The surface covered by this antibody Fv lay across strands, helices and loops of a DNA mismatch repair protein from Microbacteriaceae, possibly a single domain of it. It combined exposed strand backbone, a hydrophobic patch around a methionine, a helix bearing aspartates and a terminal phenylalanine.

Target sequence: MTTLAFTGSQAVTRPGLHLVQLHDELWRVTRPSGDVLGYVEQFRVRAGLRFRAKRFIARQRRFVEMGEFWSMDDAVDCFGF

Starting binder: VH: QVQLQESGPGLVKPSETLSLTCTVSGFSVTQGVMHWVRQAPGKGLEWLGVITAVRFTYYNTPFTSRLTISVDTSKNQFSLKLSSVTAADTAVYYCARFKNGALAHWGQGTLVTVSS VL: EIVLTQSPDFQSVTPKEKVTITCRASQSVGGALHWYQQKPDQSPKLLIKHANQLESGIPSRFSGSGSGTDFTLTINSLEAEDAATYYCQQNYEFPFTFGQGTKLEIK

Folding the sequences together gives this model.
Amino acid sequence: MTTLAFTGSQAVTRPGLHLVQLHDELWRVTRPSGDVLGYVEQFRVRAGLRFRAKRFIARQRRFVEMGEFWSMDDAVDCFGF
Amino acid sequence: QVQLQESGPGLVKPSETLSLTCTVSGFSVTQGVMHWVRQAPGKGLEWLGVITAVRFTYYNTPFTSRLTISVDTSKNQFSLKLSSVTAADTAVYYCARFKNGALAHWGQGTLVTVSS
Amino acid sequence: EIVLTQSPDFQSVTPKEKVTITCRASQSVGGALHWYQQKPDQSPKLLIKHANQLESGIPSRFSGSGSGTDFTLTINSLEAEDAATYYCQQNYEFPFTFGQGTKLEIK
Repeated sequence: MTTLAFTGSQAVTRPGLHLVQLHDELWRVTRPSGDVLGYVEQFRVRAGLRFRAKRFIARQRRFVEMGEFWSMDDAVDCFGF
Repeated sequence: QVQLQESGPGLVKPSETLSLTCTVSGFSVTQGVMHWVRQAPGKGLEWLGVITAVRFTYYNTPFTSRLTISVDTSKNQFSLKLSSVTAADTAVYYCARFKNGALAHWGQGTLVTVSS
Repeated sequence: EIVLTQSPDFQSVTPKEKVTITCRASQSVGGALHWYQQKPDQSPKLLIKHANQLESGIPSRFSGSGSGTDFTLTINSLEAEDAATYYCQQNYEFPFTFGQGTKLEIK
């Protein structure tokens, strides 16, 4: 399955990534090992829902905003580049 | 339909700056994640770096002091500048789009020769 | 950084035969290993993503397997148009790296 589905507090998986929904608008992204890679936030704008990815960057030792997207799939891609 | 096209001068003199543009159609660079990859003649693929629409960048270690990757949202373009070039920088340069977990779309490549 | 070592570097193969190419990572990349095909004078083309997921439009004779450090690309019944150089690539962590390539030629 290539489409991510999100309901409540359910975890959602993608090859090499786990998404754990923490709140209606917040997911934690981890490796299967449990290592935290970052977060995806959902928010509403006039034109609809957008998703913001924040990824932990080891060289900078902090979470860095990777971008805002119209789909969860695009936001999750930020943890593979 | 996604299309990527590299352009720039084919010949650059040693010690000067190599400058390339990747013109994008089929998606907005404001939603894109773009990579640059090069290939010296007869050699393998070498990853150079990445840029996102919010201008986050990450460069491969050998290039951190010489490489600049940028985006121009008004022209729907990505750019690469590599300063202080030598003959070792002679290569075909590709721009590539990261989508669905891998480098799914590639430009045709442009050869840049560094020579006196 | 993660080094990817492919084997073999070169293989001359007969059409219709099964071809196996391996890629070994210097440390685990989980499933973040992808395969590309590059024909002479062409751009790389994505074949397999996430170790074993065939990209849309790629013939089913191509398959991938493995996880962690050891990965395999298989061409089950080689066609003449499969003569190319094949690269593995990891995006588990920065910097992204490619294997050195495996060149297949038709006998």

None of these binders was made or assayed, and all structures and effects on binding are predictions. Numbering runs sequentially along each chain, not by an antibody scheme. Binder residues are marked heavy or light, and unmarked residues belong to the target. Each candidate was built on and compared with the working design, the best one so far.

The first candidate changed heavy T to F at position 52 and light N to F at position 91. The threonine had rested against F81, and the asparagine had hydrogen-bonded to the G80 backbone. The predicted effect was positive, and both edits entered the working design. Heavy F52 lay against M66 and C78, light F91 touched G80, and several heavy-chain contacts with F81 disappeared. An aromatic ring plausibly suited the two sulfur-containing side chains, although neither edit was tried alone.

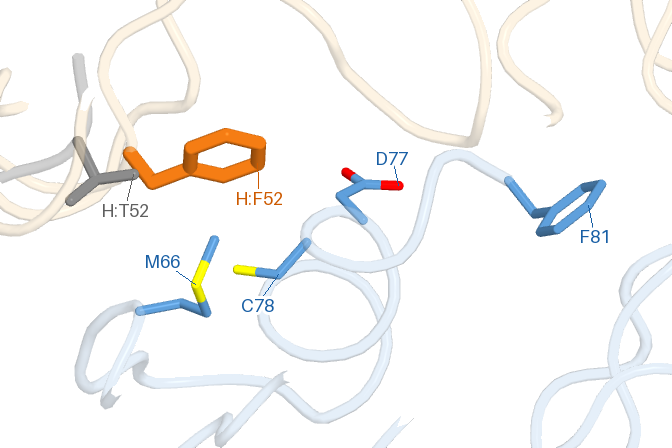
Heavy T to F at position 52, with the old side chain in gray, the new one in orange, and target M66, D77, C78 and F81 in blue. Here and below, any dashes link polar atoms that lie close in one sampled model; the discussion ignores those that don't recur across predictions.

Heavy Q31 hydrogen-bonded to the backbone of E68 and W70. Changing it, Q to M at position 31, had a negative predicted effect. Methionine leaned on F69 and W70 but made neither bond, suggesting that nonpolar contact was a poor substitute for the amide.

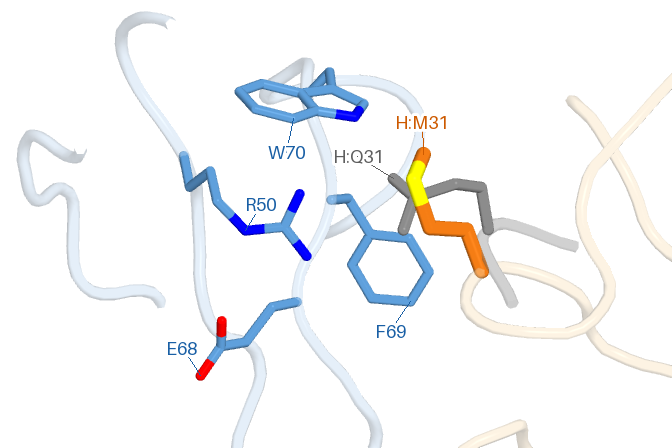
Heavy Q to M at position 31, beside target E68, F69 and W70.

Next came heavy R to G at position 55 with light G to S at position 31. The arginine had formed salt bridges with E65 and E68 and touched M66, while the light-chain glycine had grazed P15. Together their predicted effect was negative. Heavy G55 held no lasting contact, and light S31 only brushed P15 and G16. Glycine may have uncovered M66 or loosened the loop, but the serine could also have contributed.

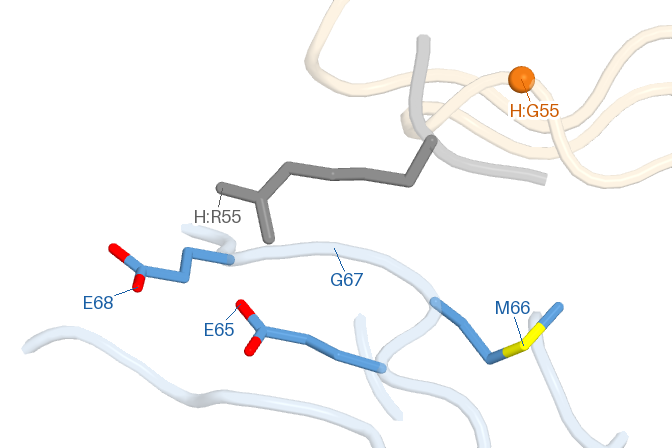
Heavy R to G at position 55, beside target E65, M66 and E68.

Another candidate replaced the same salt-bridging arginine on its own, heavy R to V at position 55. The predicted effect was about neutral, and the working design kept arginine. Valine sat against M66 and G67. The salt bridges therefore seemed dispensable, provided a side chain still covered this part of the strand.

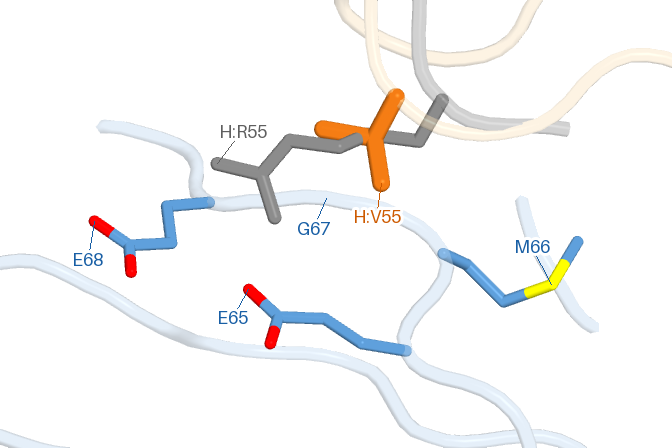
Heavy R to V at position 55, near target E65, M66, G67 and E68.

Heavy V33 had no persistent contact with the target when it was edited, V to Y at position 33. The predicted effect was strongly negative, and the binder could no longer be placed reliably. No contacts were available to explain this, though the ring may have been too large for the space.

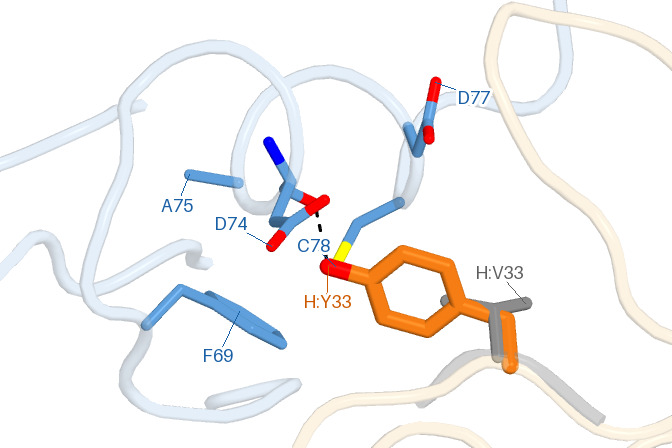
Heavy V to Y at position 33, with target F69, D74, D77 and C78.

Heavy K to E at position 99 was paired with light Y to W at position 92. The lysine had formed a salt bridge with D74, and the tyrosine had hydrogen-bonded to R31 and touched F81. This pair had a strongly negative predicted effect, leaving the arrangement of the complex uncertain. Repulsion between glutamate and D74 was a likely cause, with the tryptophan's share unresolved.

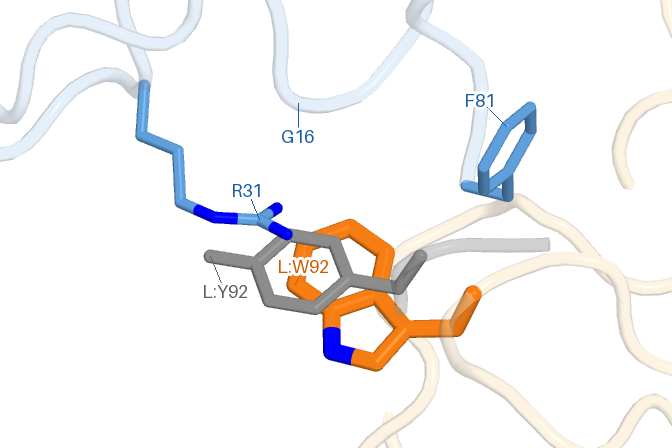
Light Y to W at position 92, with target G16, R31 and F81.

The following candidate combined heavy N to Y at position 100 with light F to S at position 91. The asparagine had bonded to D77 through its backbone, and the phenylalanine had lain against G80. The predicted effect was negative. Heavy Y100 kept the backbone bond and reached D73, while light S91 hydrogen-bonded to the G80 backbone. These apparently reasonable contacts did not explain the decline.

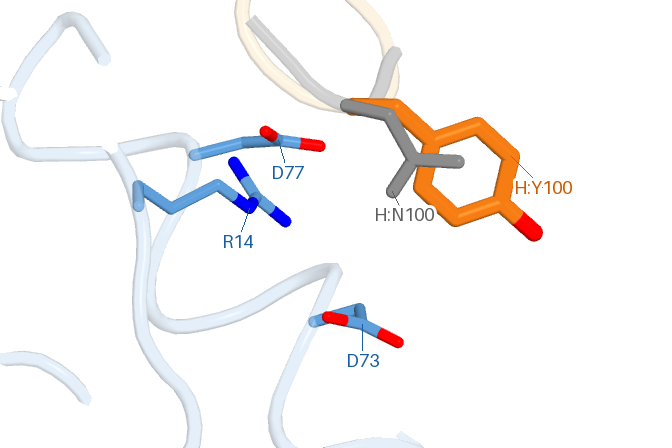
Heavy N to Y at position 100, near target R14, D73 and D77.

Heavy V to S at position 54 altered a residue that had no stable partner in the working design. Its predicted effect was positive, and the serine was carried forward. It hydrogen-bonded to the backbone of E65 and M66, and the main chains of heavy A53 and heavy S54 both bonded to that of M66. A small polar residue probably let the loop settle against the strand and satisfy its exposed backbone groups.

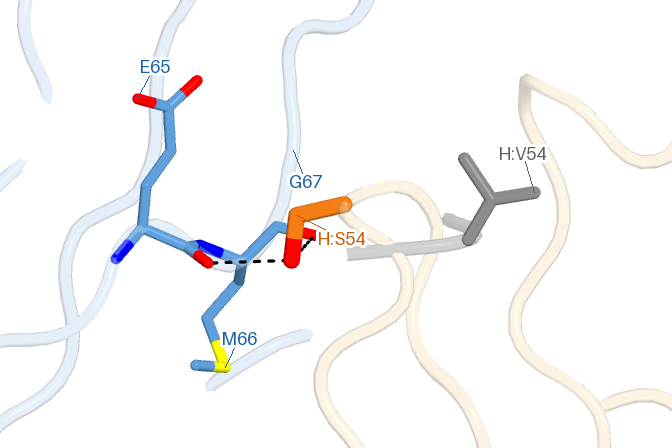
Heavy V to S at position 54, with the old binder laid onto the new pose beside target E65, M66 and G67.

That serine, bonded to E65 and M66, was then changed, heavy S to T at position 54, along with light Y to M at position 92, where tyrosine had engaged R31 and F81. The predicted effect was sharply negative. Threonine preserved the strand bonds, whereas methionine kept F81 but lost R31 entirely. The loss at R31 was the more visible explanation, although crowding by threonine's extra methyl group could not be excluded.

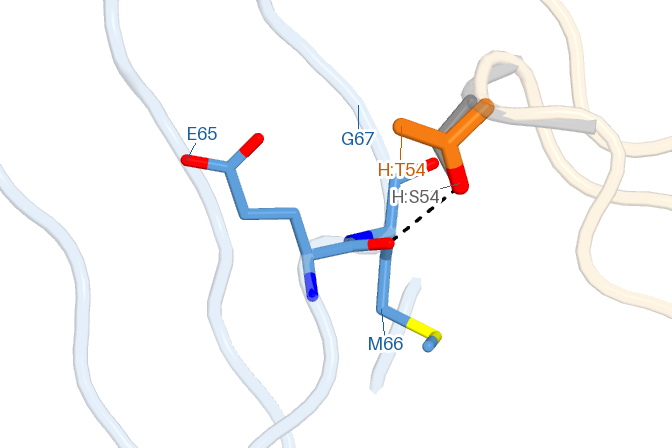
Heavy S to T at position 54, beside target E65, M66 and G67.

Two heavy-chain edits followed, Q to D at position 31 and F to L at position 52. Glutamine had bonded to the E68 backbone, and phenylalanine had covered M66 and C78. Their predicted effect was strongly negative, and no dependable binding geometry emerged. Aspartate may have been too short and unwelcome near acidic E68, and leucine may have filled the ring's space poorly.

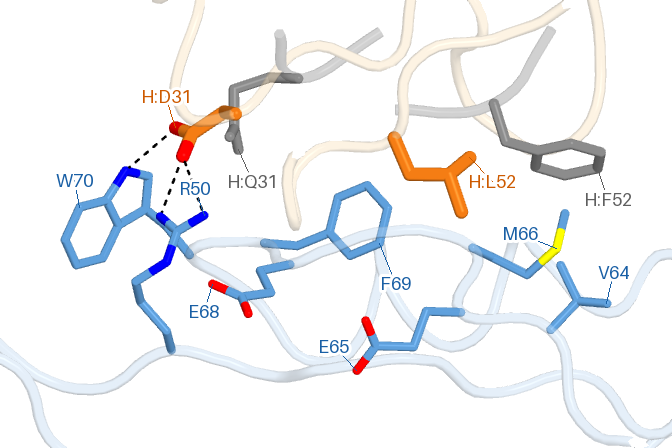
Heavy Q to D at position 31 and F to L at position 52, with target M66, E68, F69 and W70.

In the light chain, H to Y at position 50 was joined with Y to W at position 92. Histidine had touched P15 and F81, and the original tyrosine had contacted R31 and F81. The result was a negative predicted effect. Light Y50 lay against R14 and P15, while light W92 kept its backbone bond and packing with R31 but lost the side-chain hydrogen bond. Neither reached F81, and any of these losses might have mattered.

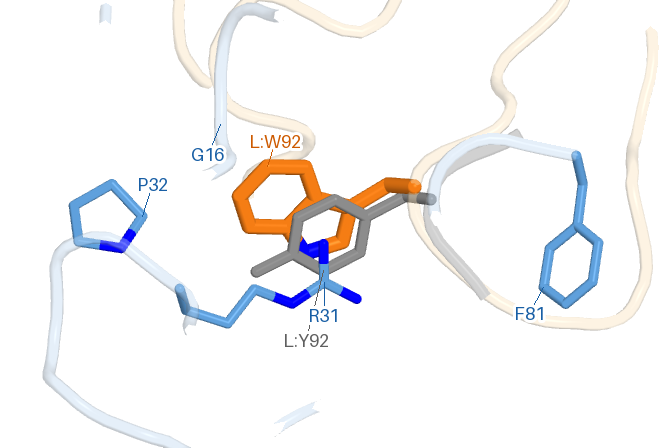
Light Y to W at position 92, near target R31, P32 and F81.

Heavy F56 nestled among I57, V64 and M66. Adding a hydroxyl, F to Y at position 56, gave a negative predicted effect. Tyrosine touched the same residues, so the contacts offered no explanation. One possibility was the cost of stripping water from a polar group in a hydrophobic patch.

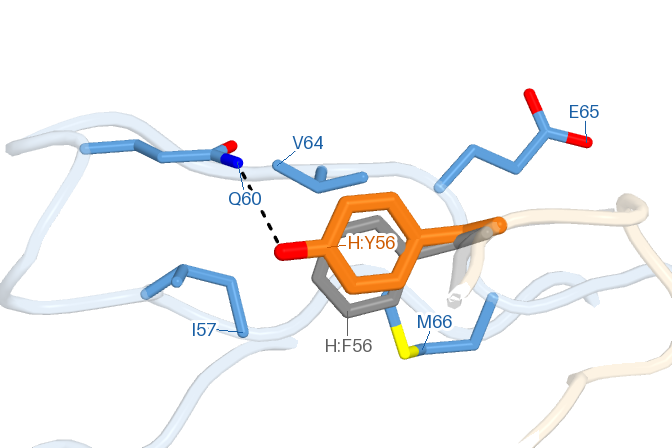
Heavy F to Y at position 56, with target I57, V64 and M66.

Heavy Q to H at position 31 was tried with light H to Y at position 50, replacing one residue bonded to the E68 backbone and another touching P15 and F81. Here the predicted effect was negative. Heavy H31 merely skimmed E68 and F69, and light Y50 retained only P15. The missing hydrogen bond fitted the earlier preference for glutamine, but the tyrosine might equally have been responsible.

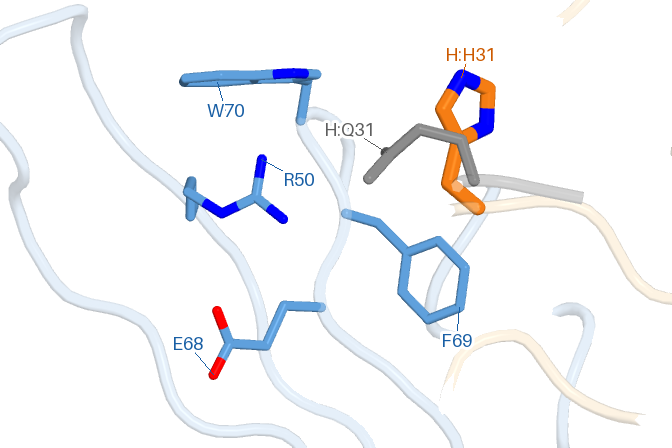
Heavy Q to H at position 31, beside target E68, F69 and W70.

Heavy G to L at position 101 came with light F to N at position 91, which restored the starting residue there. Glycine had offered only a backbone bond to D77, and phenylalanine had rested on G80. The predicted effect was strongly positive, and this candidate became the working design. Leucine kept the bond and fitted against P15, L17, V76 and D77, while light N91 made only glancing contact with G80 and F81. Filling a largely hydrophobic recess seemed the likeliest source of the gain, though the edits were not separated.

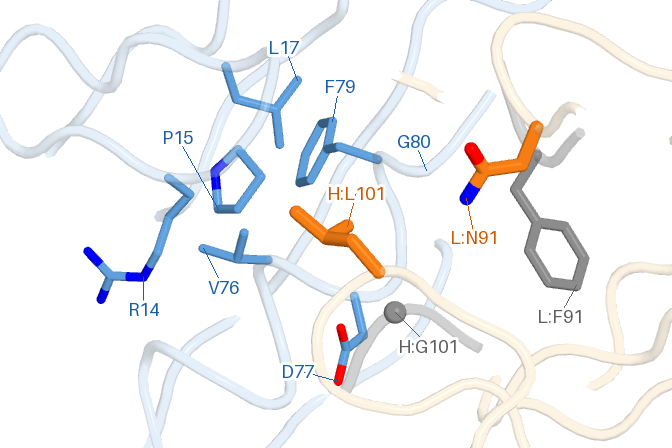
Heavy G to L at position 101 and light F to N at position 91, with target P15, L17, V76, D77 and G80.

A single edit, heavy K to D at position 99, replaced the lysine paired with D74. Its predicted effect was strongly negative, with no trustworthy placement of the binder. As with glutamate earlier, an acid facing the acidic helix probably turned attraction into repulsion.

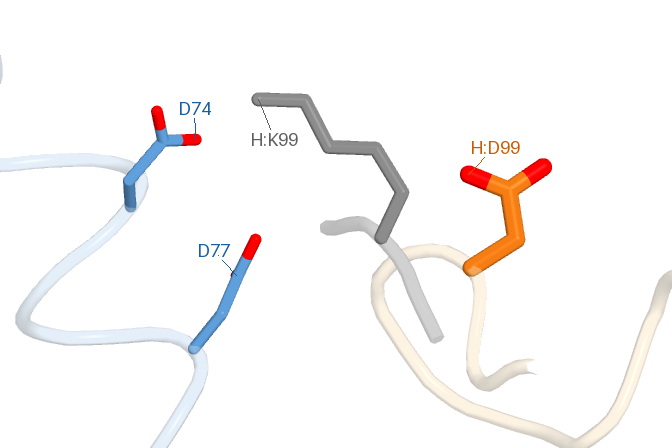
Heavy K to D at position 99, near target D74 and D77.

Heavy Q to L at position 31 accompanied heavy K to N at position 99. Glutamine had bonded to the backbone of E68 and W70, and lysine had paired with D74. The predicted effect was again strongly negative. Heavy L31 scarcely reached F69 and heavy N99 only brushed D77, and new contacts elsewhere with I57 and R59 did not compensate. Losing both polar anchors appeared costly even without a charge reversal.

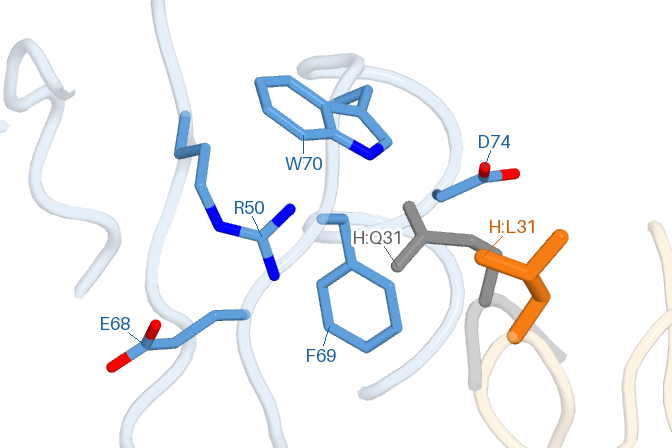
Heavy Q to L at position 31, with target E68, F69, W70 and D74.

Light E to D at position 93 shortened a side chain that had just grazed F81. The predicted effect was negative. Aspartate had no consistent target contact, while light F96 gained one with F81. Such small shifts did not clearly account for the outcome.

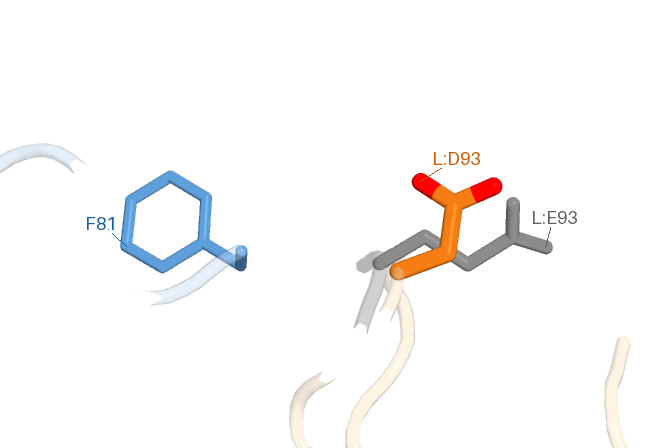
Light E to D at position 93, beside target F81.

The best design overall was the working design that acquired heavy L101, and its predicted binding was far better than the start's, with a confidently modelled interface. It differed from the start only in the heavy chain, by T to F at position 52, V to S at position 54 and G to L at position 101.

Final binder: VH: QVQLQESGPGLVKPSETLSLTCTVSGFSVTQGVMHWVRQAPGKGLEWLGVIFASRFTYYNTPFTSRLTISVDTSKNQFSLKLSSVTAADTAVYYCARFKNLALAHWGQGTLVTVSS VL: EIVLTQSPDFQSVTPKEKVTITCRASQSVGGALHWYQQKPDQSPKLLIKHANQLESGIPSRFSGSGSGTDFTLTINSLEAEDAATYYCQQNYEFPFTFGQGTKLEIK

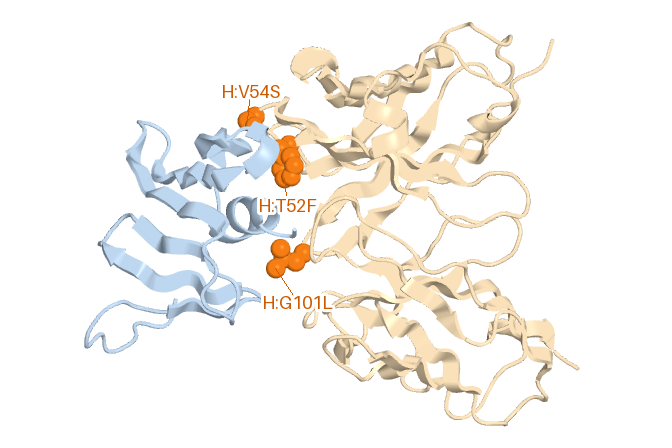
The whole final complex, with the target in pale blue, the binder in pale orange and side chains that differ from the start as orange spheres.

Against this target, the predictions favored hydrophobic side chains on two patches: heavy F52 and heavy F56 around M66, and heavy L101 among P15, L17 and V76. They favored polar partners for exposed backbone, with a small serine at heavy 54 and a long amide at heavy 31. A positive charge at heavy 99 suited D74, the backbone of heavy 100 and 101 held D77, and tyrosine at light 92 suited R31. The preferences at heavy 52, heavy 101 and light 92 rested on paired edits and were less certain, while heavy 55 accepted valine as readily as arginine. The predictions argued against an acid at heavy 99, a bulky ring at heavy 33, an added hydroxyl at heavy 56, and trading the hydrogen bonds of heavy Q31 for nonpolar contact.